Antibody Fv design against a tail fiber assembly protein

The target was a tail fiber assembly protein from Enterobacterales, possibly a single domain of it: MELLAPTAEELTASAEANKSRLRLEADSEIDWRQDAVDLGIATEDEKAQLDEWKKYRVLVNRVDTSNPDWPDKPASQ

The starting design was this antibody Fv: VH: QVHLQQSGAELLRPGTSVKMSCKASGYTFTSNYMGWTKQRPGHGLEWIGDIYPKRGGTNYNEKFKGKATLTADKSSSTAYMQFSSLTSEDSAIYYCAREADDEDMVGAFDYWGQGTSVTVSS VL: DIILTQDELSNPVTSGESVSISCRSSKSLASSFGVYSINWFLQRPGQSPQLLIYLAQFRASGVSDRFSGSGSGTDFTLEISRVKAEDVGVYYCQQHSPSSITFGGGTKLEIK

In silico complex, binder last:
Amino acid sequence: MELLAPTAEELTASAEANKSRLRLEADSEIDWRQDAVDLGIATEDEKAQLDEWKKYRVLVNRVDTSNPDWPDKPASQ
Amino acid sequence: QVHLQQSGAELLRPGTSVKMSCKASGYTFTSNYMGWTKQRPGHGLEWIGDIYPKRGGTNYNEKFKGKATLTADKSSSTAYMQFSSLTSEDSAIYYCAREADDEDMVGAFDYWGQGTSVTVSS
Amino acid sequence: DIILTQDELSNPVTSGESVSISCRSSKSLASSFGVYSINWFLQRPGQSPQLLIYLAQFRASGVSDRFSGSGSGTDFTLEISRVKAEDVGVYYCQQHSPSSITFGGGTKLEIK
Repeated sequence: MELLAPTAEELTASAEANKSRLRLEADSEIDWRQDAVDLGIATEDEKAQLDEWKKYRVLVNRVDTSNPDWPDKPASQ
Repeated sequence: QVHLQQSGAELLRPGTSVKMSCKASGYTFTSNYMGWTKQRPGHGLEWIGDIYPKRGGTNYNEKFKGKATLTADKSSSTAYMQFSSLTSEDSAIYYCAREADDEDMVGAFDYWGQGTSVTVSS
Repeated sequence: DIILTQDELSNPVTSGESVSISCRSSKSLASSFGVYSINWFLQRPGQSPQLLIYLAQFRASGVSDRFSGSGSGTDFTLEISRVKAEDVGVYYCQQHSPSSITFGGGTKLEIK
């Protein structure tokens, strides 16, 4: 019995779901750091990480879900 | 449509102060940092500082600390910059510029005012 | 502070040709993604600056695909293909790091 390979439509749908998940994670990492910056209490590491997460989100937003190339997440401090 | 309308030209004496304005329209004023730049003939552009109108937090270029004061009035959607102790070196065109909050354009000044010309004469 | 240096163009450019404008940073601009906070602006005579390129390589909305940006580390380039009369002006690079914002001295583009 042979298992069926996923269709192009199934792969695209899976990539779209992954893209949404990564965006939500990026938004979460950005939101609290942005709040800290806006309040003037962000550390230098929080400012640097905010910059990295914003750039990561730009790359995630530009992933072509029909031929995905996922960016690596920002490194943990 | 995003528009930044700056106050008119100023002719001032040395040792006085000036306060110029930048009225924003076409977007939520409190959602974006507003930056300020100085342009002297032959000297290009210098960043002075920025303000986050929602919280009033400011960041200044060290060269302009104590010289520039940035404020914002949320009710009128207007940012202000005040320069003190004017000298001839303060003669320049001053621009306000919005920092984009579009997740695809992080950190870019996407809309600029028309500039305010300041002339300090002896 | 991060100092951005822009070279002068040696001659006016012929309409329809391509031109490269350089921007060199006094420090390597770090990025774990190969994405750099270098922006490019055009200031046409008598006008405010206009954003052309952000994050070193992405065109702002409404900007012609004749403009492209590239570079890494300390060396960044704005390329303008098929130069037109409307491209005349001064081109500025600008860096936006978490700690500072600085502009290059500008590069004047003239057409003969």

Residues are numbered sequentially along each chain, without an antibody numbering scheme. Binder residues are marked VH or VL, and all others belong to the target. The structures and the direction of every binding change came from computation, and none was checked by measurement.

The site was largely helical and rich in charge. VH Tyr33, Tyr52 and Arg55 gathered around Asp38. In CDR-H3, VH Glu103 paired with Arg23 and Arg57, VH Asp104 hydrogen-bonded to Asn61, and VH Val106 rested on Lys54. CDR-L1 covered Glu52, Lys55, Tyr56, Leu59 and the loop at Lys73 and Pro74. CDR-L2 lay against Val58 and Arg62, and VL Pro98 against Lys47 and Asp51.

The first round made VH V106A, and computed binding went down sharply. Valine had packed against Lys54, whereas the alanine variant could not be placed reliably on the target. Lysine has a long hydrocarbon stem, and a lone methyl group was probably too small to cover it.

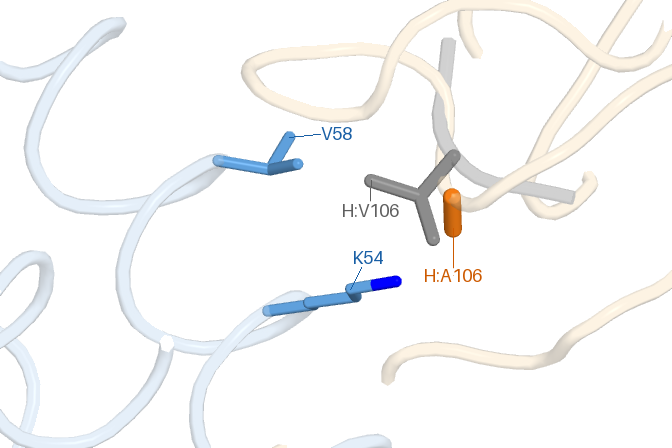
VH V106A beside target Lys54 and Val58, with the old side chain in gray, the new one in orange and target residues in blue. Only one of the repeated predictions is pictured each time, with dashes for its possible hydrogen bonds; the text follows the consensus of the predictions, so the two can differ.

With VH V106T, predicted binding was greatly improved. Threonine kept the contact with Lys54 and also reached Lys55. It has valine's branched shape with a hydroxyl in place of one methyl, which may suit a partly polar spot between lysines. Elsewhere, VH Tyr52 gained contacts with Gln34 and Val37, and VH Lys54 with Asp38. The hydrogen bonds from VH Tyr33 to Asp38 and from VH Asp104 to Asn61 were lost, as was the salt bridge from VH Glu103 to Arg57. This variant became the working design.

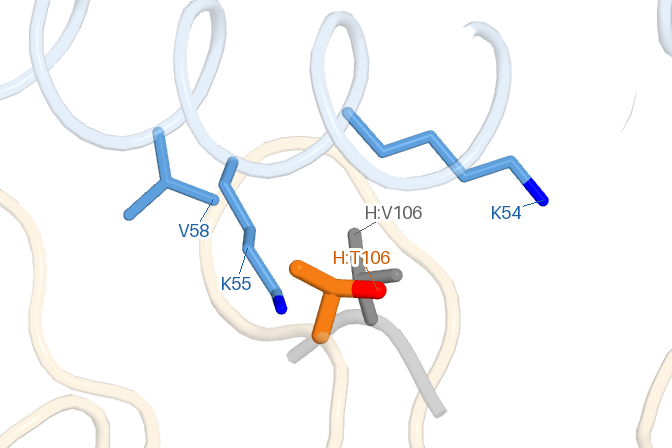
VH V106T with target Lys54, Lys55 and Val58.

VL F33I left predicted binding essentially unchanged. Phenylalanine had lain against Glu52, Lys55, Tyr56 and the loop from Asp72 to Pro74. Isoleucine kept all of these except Glu52, and VL Val35 picked up Lys55. An aromatic ring seemed unnecessary here, but the swap offered no advantage and was set aside.

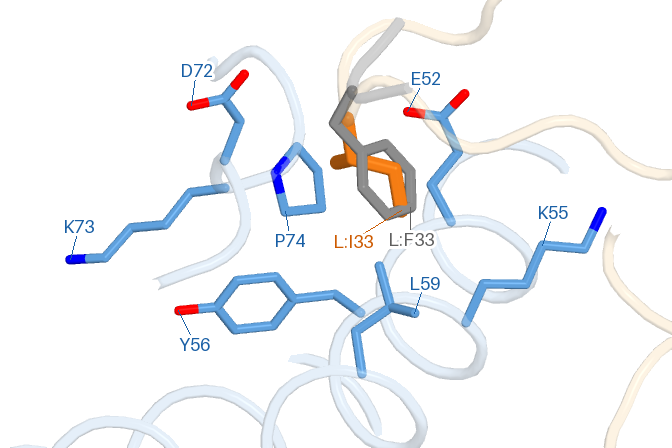
VL F33I among target Glu52, Lys55, Tyr56, Leu59 and Asp72 to Pro74.

After VH G57M, the modelled interface deteriorated badly. This CDR-H2 glycine had no consistent contact with the target, and the methionine variant found no dependable binding position. The contacts did not explain the loss, though glycine allows backbone shapes that other residues resist.

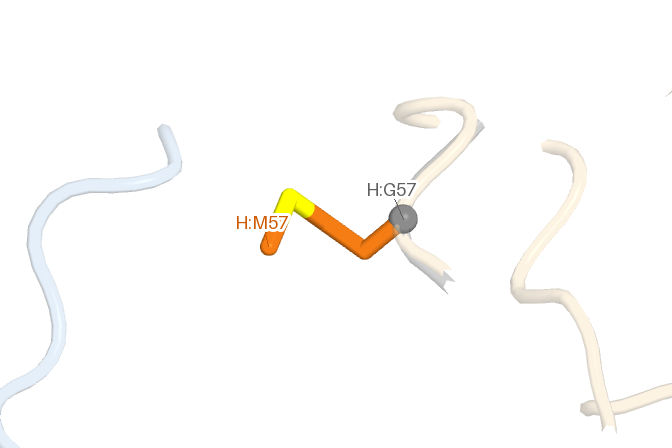
VH G57M laid onto the earlier pose, with no target residue close enough to draw.

VH D101H also brought a large drop in computed binding. The aspartate had packed against Lys54 and formed a salt bridge with it, and with histidine the complex became uncertain. Histidine is bulkier and mostly neutral, so it probably left that lysine without a suitable partner.

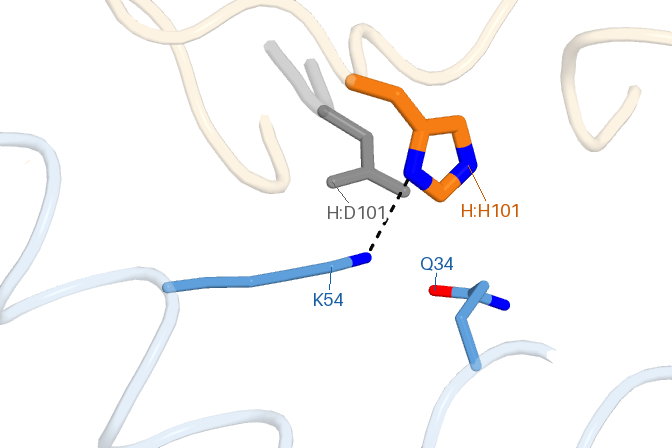
VH D101H near target Gln34 and Lys54.

The next round combined VH G57M with VL S31D, and predicted binding was heavily reduced. The glycine had stood clear of the target and the serine had only grazed Glu52. No reliable complex emerged. Since the methionine had done similar damage alone, the result said little about the aspartate.

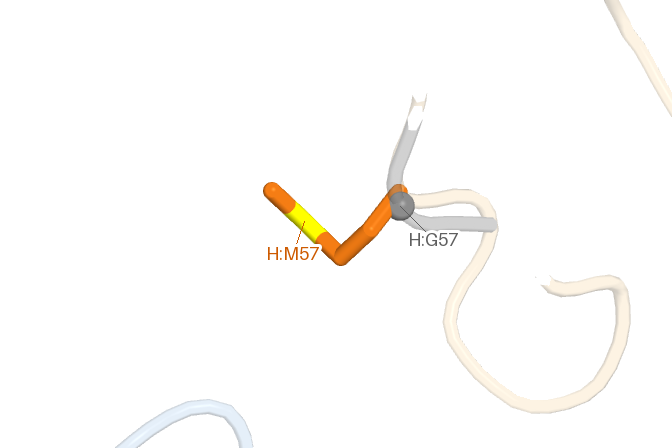
VH G57M from the paired swap, laid onto the earlier pose, with no target residue within drawing range.

On VL F33Y, computed binding went down steeply. The phenylalanine's contacts between the helix and the loop at Asp72 to Pro74 gave way to an ill-defined pose. Tyrosine adds only a hydroxyl, yet the very different isoleucine had been tolerated. The space probably had either no room or no hydrogen-bonding partner for a polar tip.

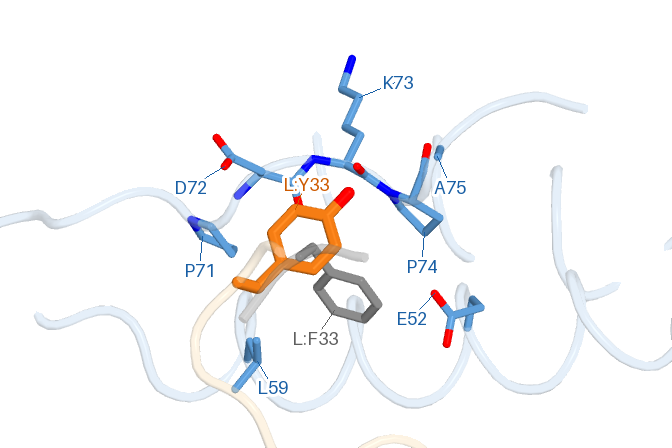
VL F33Y laid onto the earlier pose, near target Glu52, Leu59 and Pro71 to Ala75.

VH M105E made the modelled interface deteriorate severely. Methionine had merely brushed Val58, and the glutamate variant had no trustworthy placement. So light a contact hardly explained the result. Another negative charge may have disturbed an already acidic CDR-H3, or been poorly suited to lie beside valine.

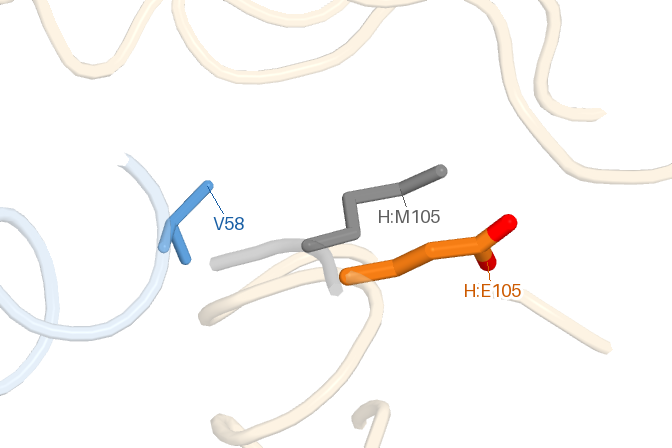
VH M105E next to target Val58.

Predicted binding was much reduced by VL S32V. Serine had hydrogen-bonded to Glu52 and packed against Ala75, while the valine variant did not settle on the target. Valine has no hydroxyl to offer the carboxylate, and its branch may have crowded the target loop.

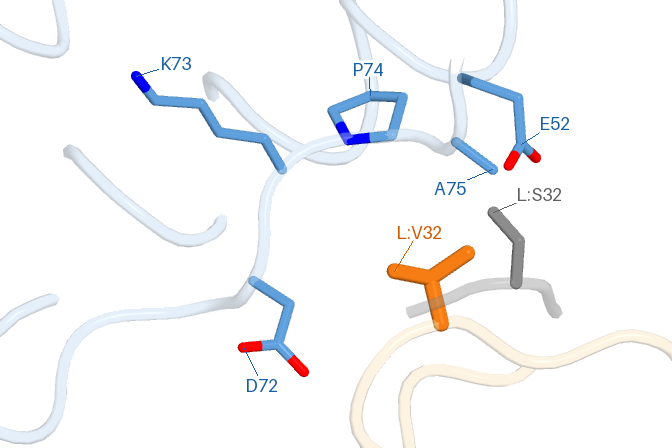
VL S32V laid onto the earlier pose, with target Glu52 and Asp72 to Ala75.

With VL A56I, computed binding went down by a wide margin. The alanine had made no lasting target contact, so the uncertain pose that followed had no direct explanation at the interface. The larger side chain may have displaced CDR-L2 neighbours that did touch the target.

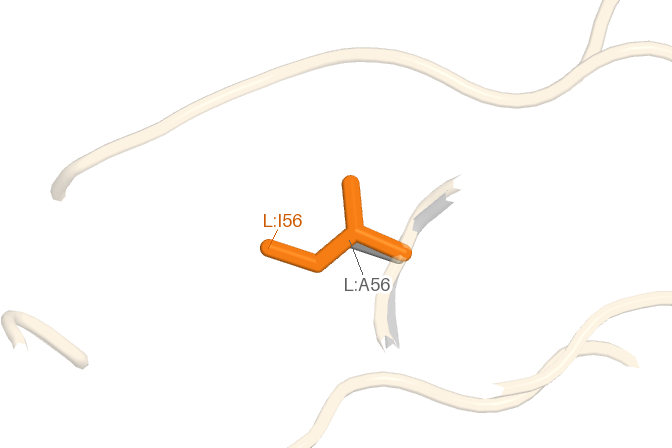
VL A56I laid onto the earlier pose, with no target residue near enough to show.

VH K54Y led to a major deterioration of the modelled interface. This binder lysine had packed against Asp38 and formed a salt bridge with it. With tyrosine, no convincing complex was found, plausibly because a rigid, neutral ring could not replace a flexible positive charge beside the aspartate.

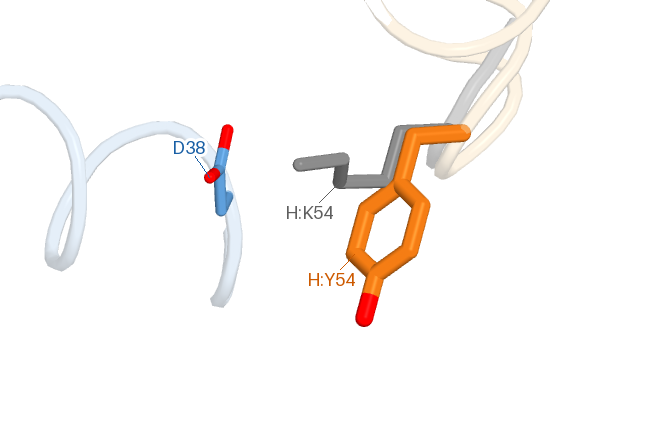
VH K54Y laid onto the earlier pose beside target Asp38.

When VH T106S was tried, predicted binding was strongly reduced. Threonine had packed on Lys54 and Lys55, but serine left the pose unresolved. Serine keeps the hydroxyl and drops the methyl. Together with the alanine result, this suggested that the position needed some hydrocarbon bulk and that a hydroxyl alone was not enough.

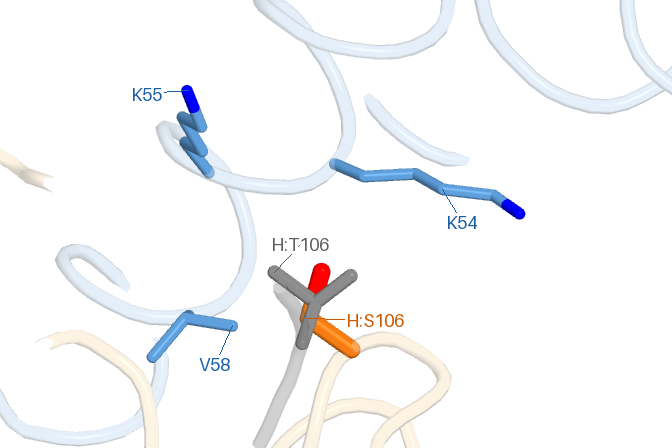
VH T106S with target Lys54, Lys55 and Val58.

A round pairing VH N32L with VL F33I made computed binding go up. Neither asparagine nor leucine at VH position 32 steadily touched the target. The isoleucine retained Lys55, Tyr56 and Pro74 but lost the phenylalanine's contacts with Glu52, Asp72 and Lys73. VH Tyr33 regained its hydrogen bond to Asp38, and VH Glu103 bonded to Arg57 and Asn61. VH Tyr52 lost its hydrogen bonds to Gln34 and Asp38 and its packing on Val37. Because VL F33I alone had been neutral, the leucine may have helped indirectly, but it was never tested separately. Both swaps entered the working design.

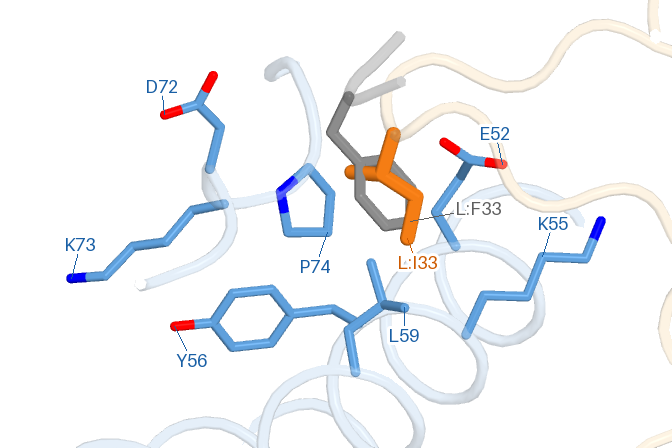
VL F33I from the paired swap, with target Glu52, Lys55, Tyr56, Leu59 and Asp72 to Pro74.

VL S31D was then made on its own, and the modelled interface improved. Serine had only skimmed Glu52 and Lys55, whereas aspartate formed a salt bridge with Lys55. That attraction apparently outweighed the nearby negative charges of Asp51 and Glu52. VL Ile33 gained packing on Glu52 and VL Val35 a backbone hydrogen bond to Lys55, while VL Ser32 lost a backbone hydrogen bond to Glu52. The swap was carried forward.

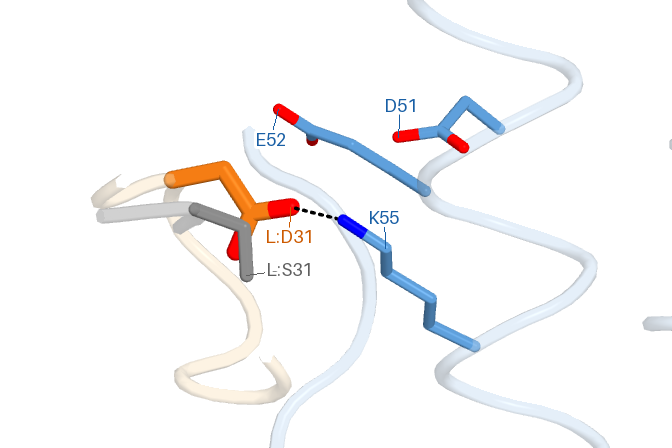
VL S31D with target Asp51, Glu52 and Lys55.

VH G57M was retried on this working design, and predicted binding was reduced. The complex stayed defined this time. A faint glycine contact with Asp38 became an equally faint methionine contact with Val37, and VH Asp104 lost its packing on Asn61. The added bulk seemed to gain no useful grip, and glycine stayed.

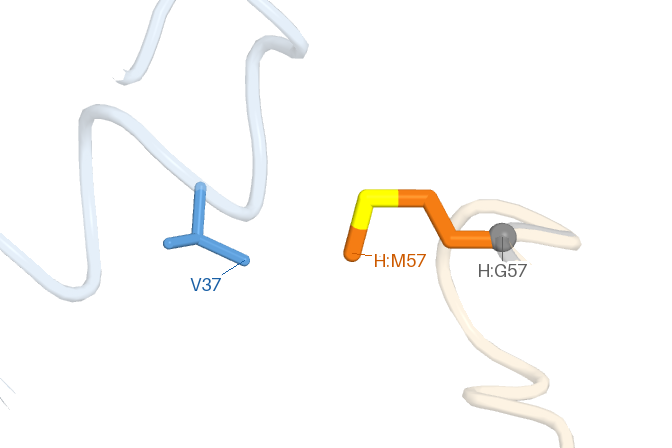
VH G57M near target Val37, with the previous binder laid onto the new pose.

Combining VH D104Y with VH T106L sent computed binding far down. The aspartate had packed against Asn61 and hydrogen-bonded to it, and the threonine had rested on Lys54. The variant could not be positioned with any certainty. Two larger, more hydrophobic side chains may have overfilled this polar stretch, but their effects could not be separated.

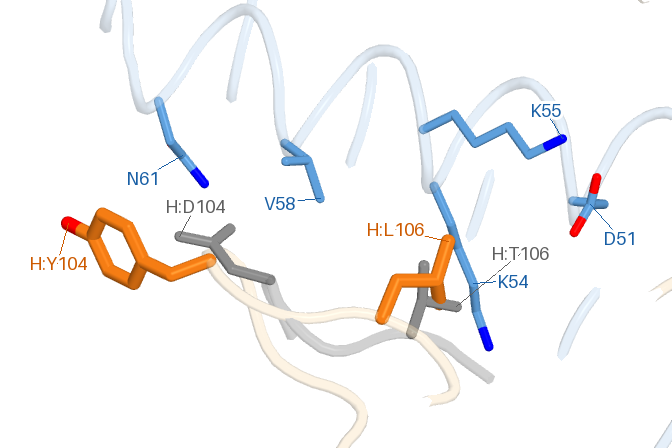
VH D104Y and VH T106L with target Asp51, Lys54, Lys55, Val58 and Asn61.

The modelled interface deteriorated with VH R55L and VL L55F together. The new VH leucine still packed on Asp38 and Leu39, but without arginine's positive charge. The VL phenylalanine kept Val58 and added Lys55, while VL Pro98 lost contact with Ala48. Removing a charge near Asp38 or wedging in a larger ring could each have been responsible, and neither swap was kept.

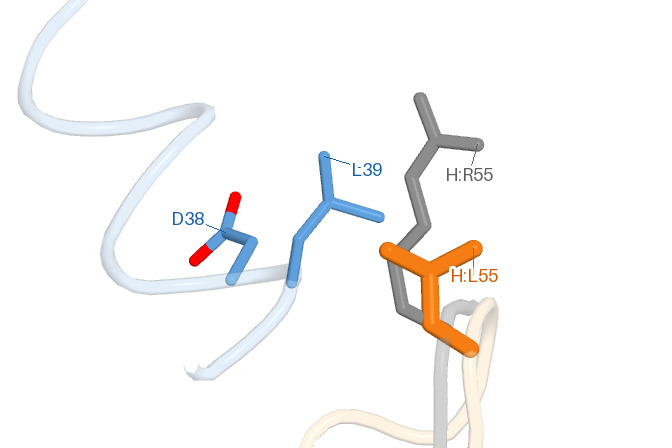
VH R55L from the paired swap, beside target Asp38 and Leu39.

With VH T106E, computed binding went down. Glutamate preserved threonine's packing on Lys54 and added a salt bridge to it, but it also came close to Asp51. Repulsion there, or the loss of the compact branched shape, may have cost more than the salt bridge returned. Threonine was retained.

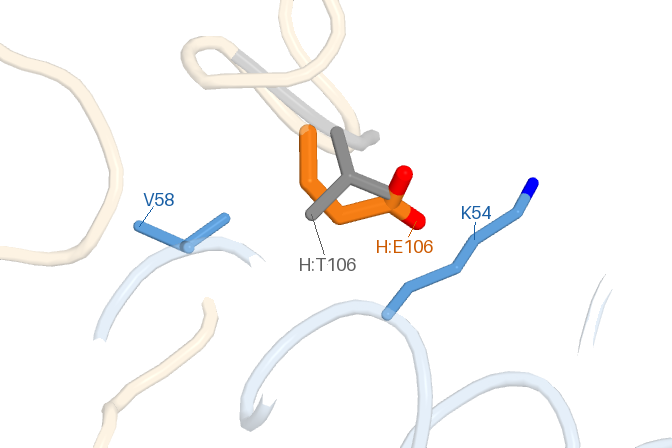
VH T106E with target Lys54 and Val58.

The best design overall carried VH N32L, VH V106T, VL S31D and VL F33I. Its predicted binding was greatly improved over the start, and its interface was modelled with confidence. Its sequence was: VH: QVHLQQSGAELLRPGTSVKMSCKASGYTFTSLYMGWTKQRPGHGLEWIGDIYPKRGGTNYNEKFKGKATLTADKSSSTAYMQFSSLTSEDSAIYYCAREADDEDMTGAFDYWGQGTSVTVSS VL: DIILTQDELSNPVTSGESVSISCRSSKSLADSIGVYSINWFLQRPGQSPQLLIYLAQFRASGVSDRFSGSGSGTDFTLEISRVKAEDVGVYYCQQHSPSSITFGGGTKLEIK

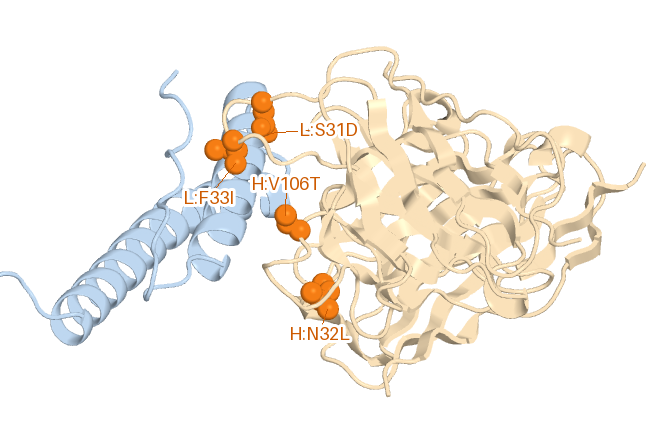
The whole final complex, with the target in pale blue, the binder in pale orange and side chains that differ from the start as orange spheres.

The predictions favored a binder built around Lys54 and Lys55. Lys54 was best served by a compact, branched threonine at VH 106 and an aspartate at VH 101, and Lys55 by an aspartate at VL 31. The patch at Tyr56 and Pro74 suited a nonpolar side chain at VL 33, either isoleucine or phenylalanine, with a small hydrogen-bonding serine at VL 32 facing Glu52. Near Asp38, the models favored keeping lysine at VH 54. The best design also kept VH Tyr33, Tyr52 and Arg55 there, along with VH Glu103 and Asp104 facing Arg23, Arg57 and Asn61, though none of these was tested alone. The predictions argued against shrinking VH 106, placing glutamate at VH 105 or 106, and putting tyrosine at VL 33. They also disfavored added bulk at VH 57 and VL 56, even though those positions had little or no contact with the target.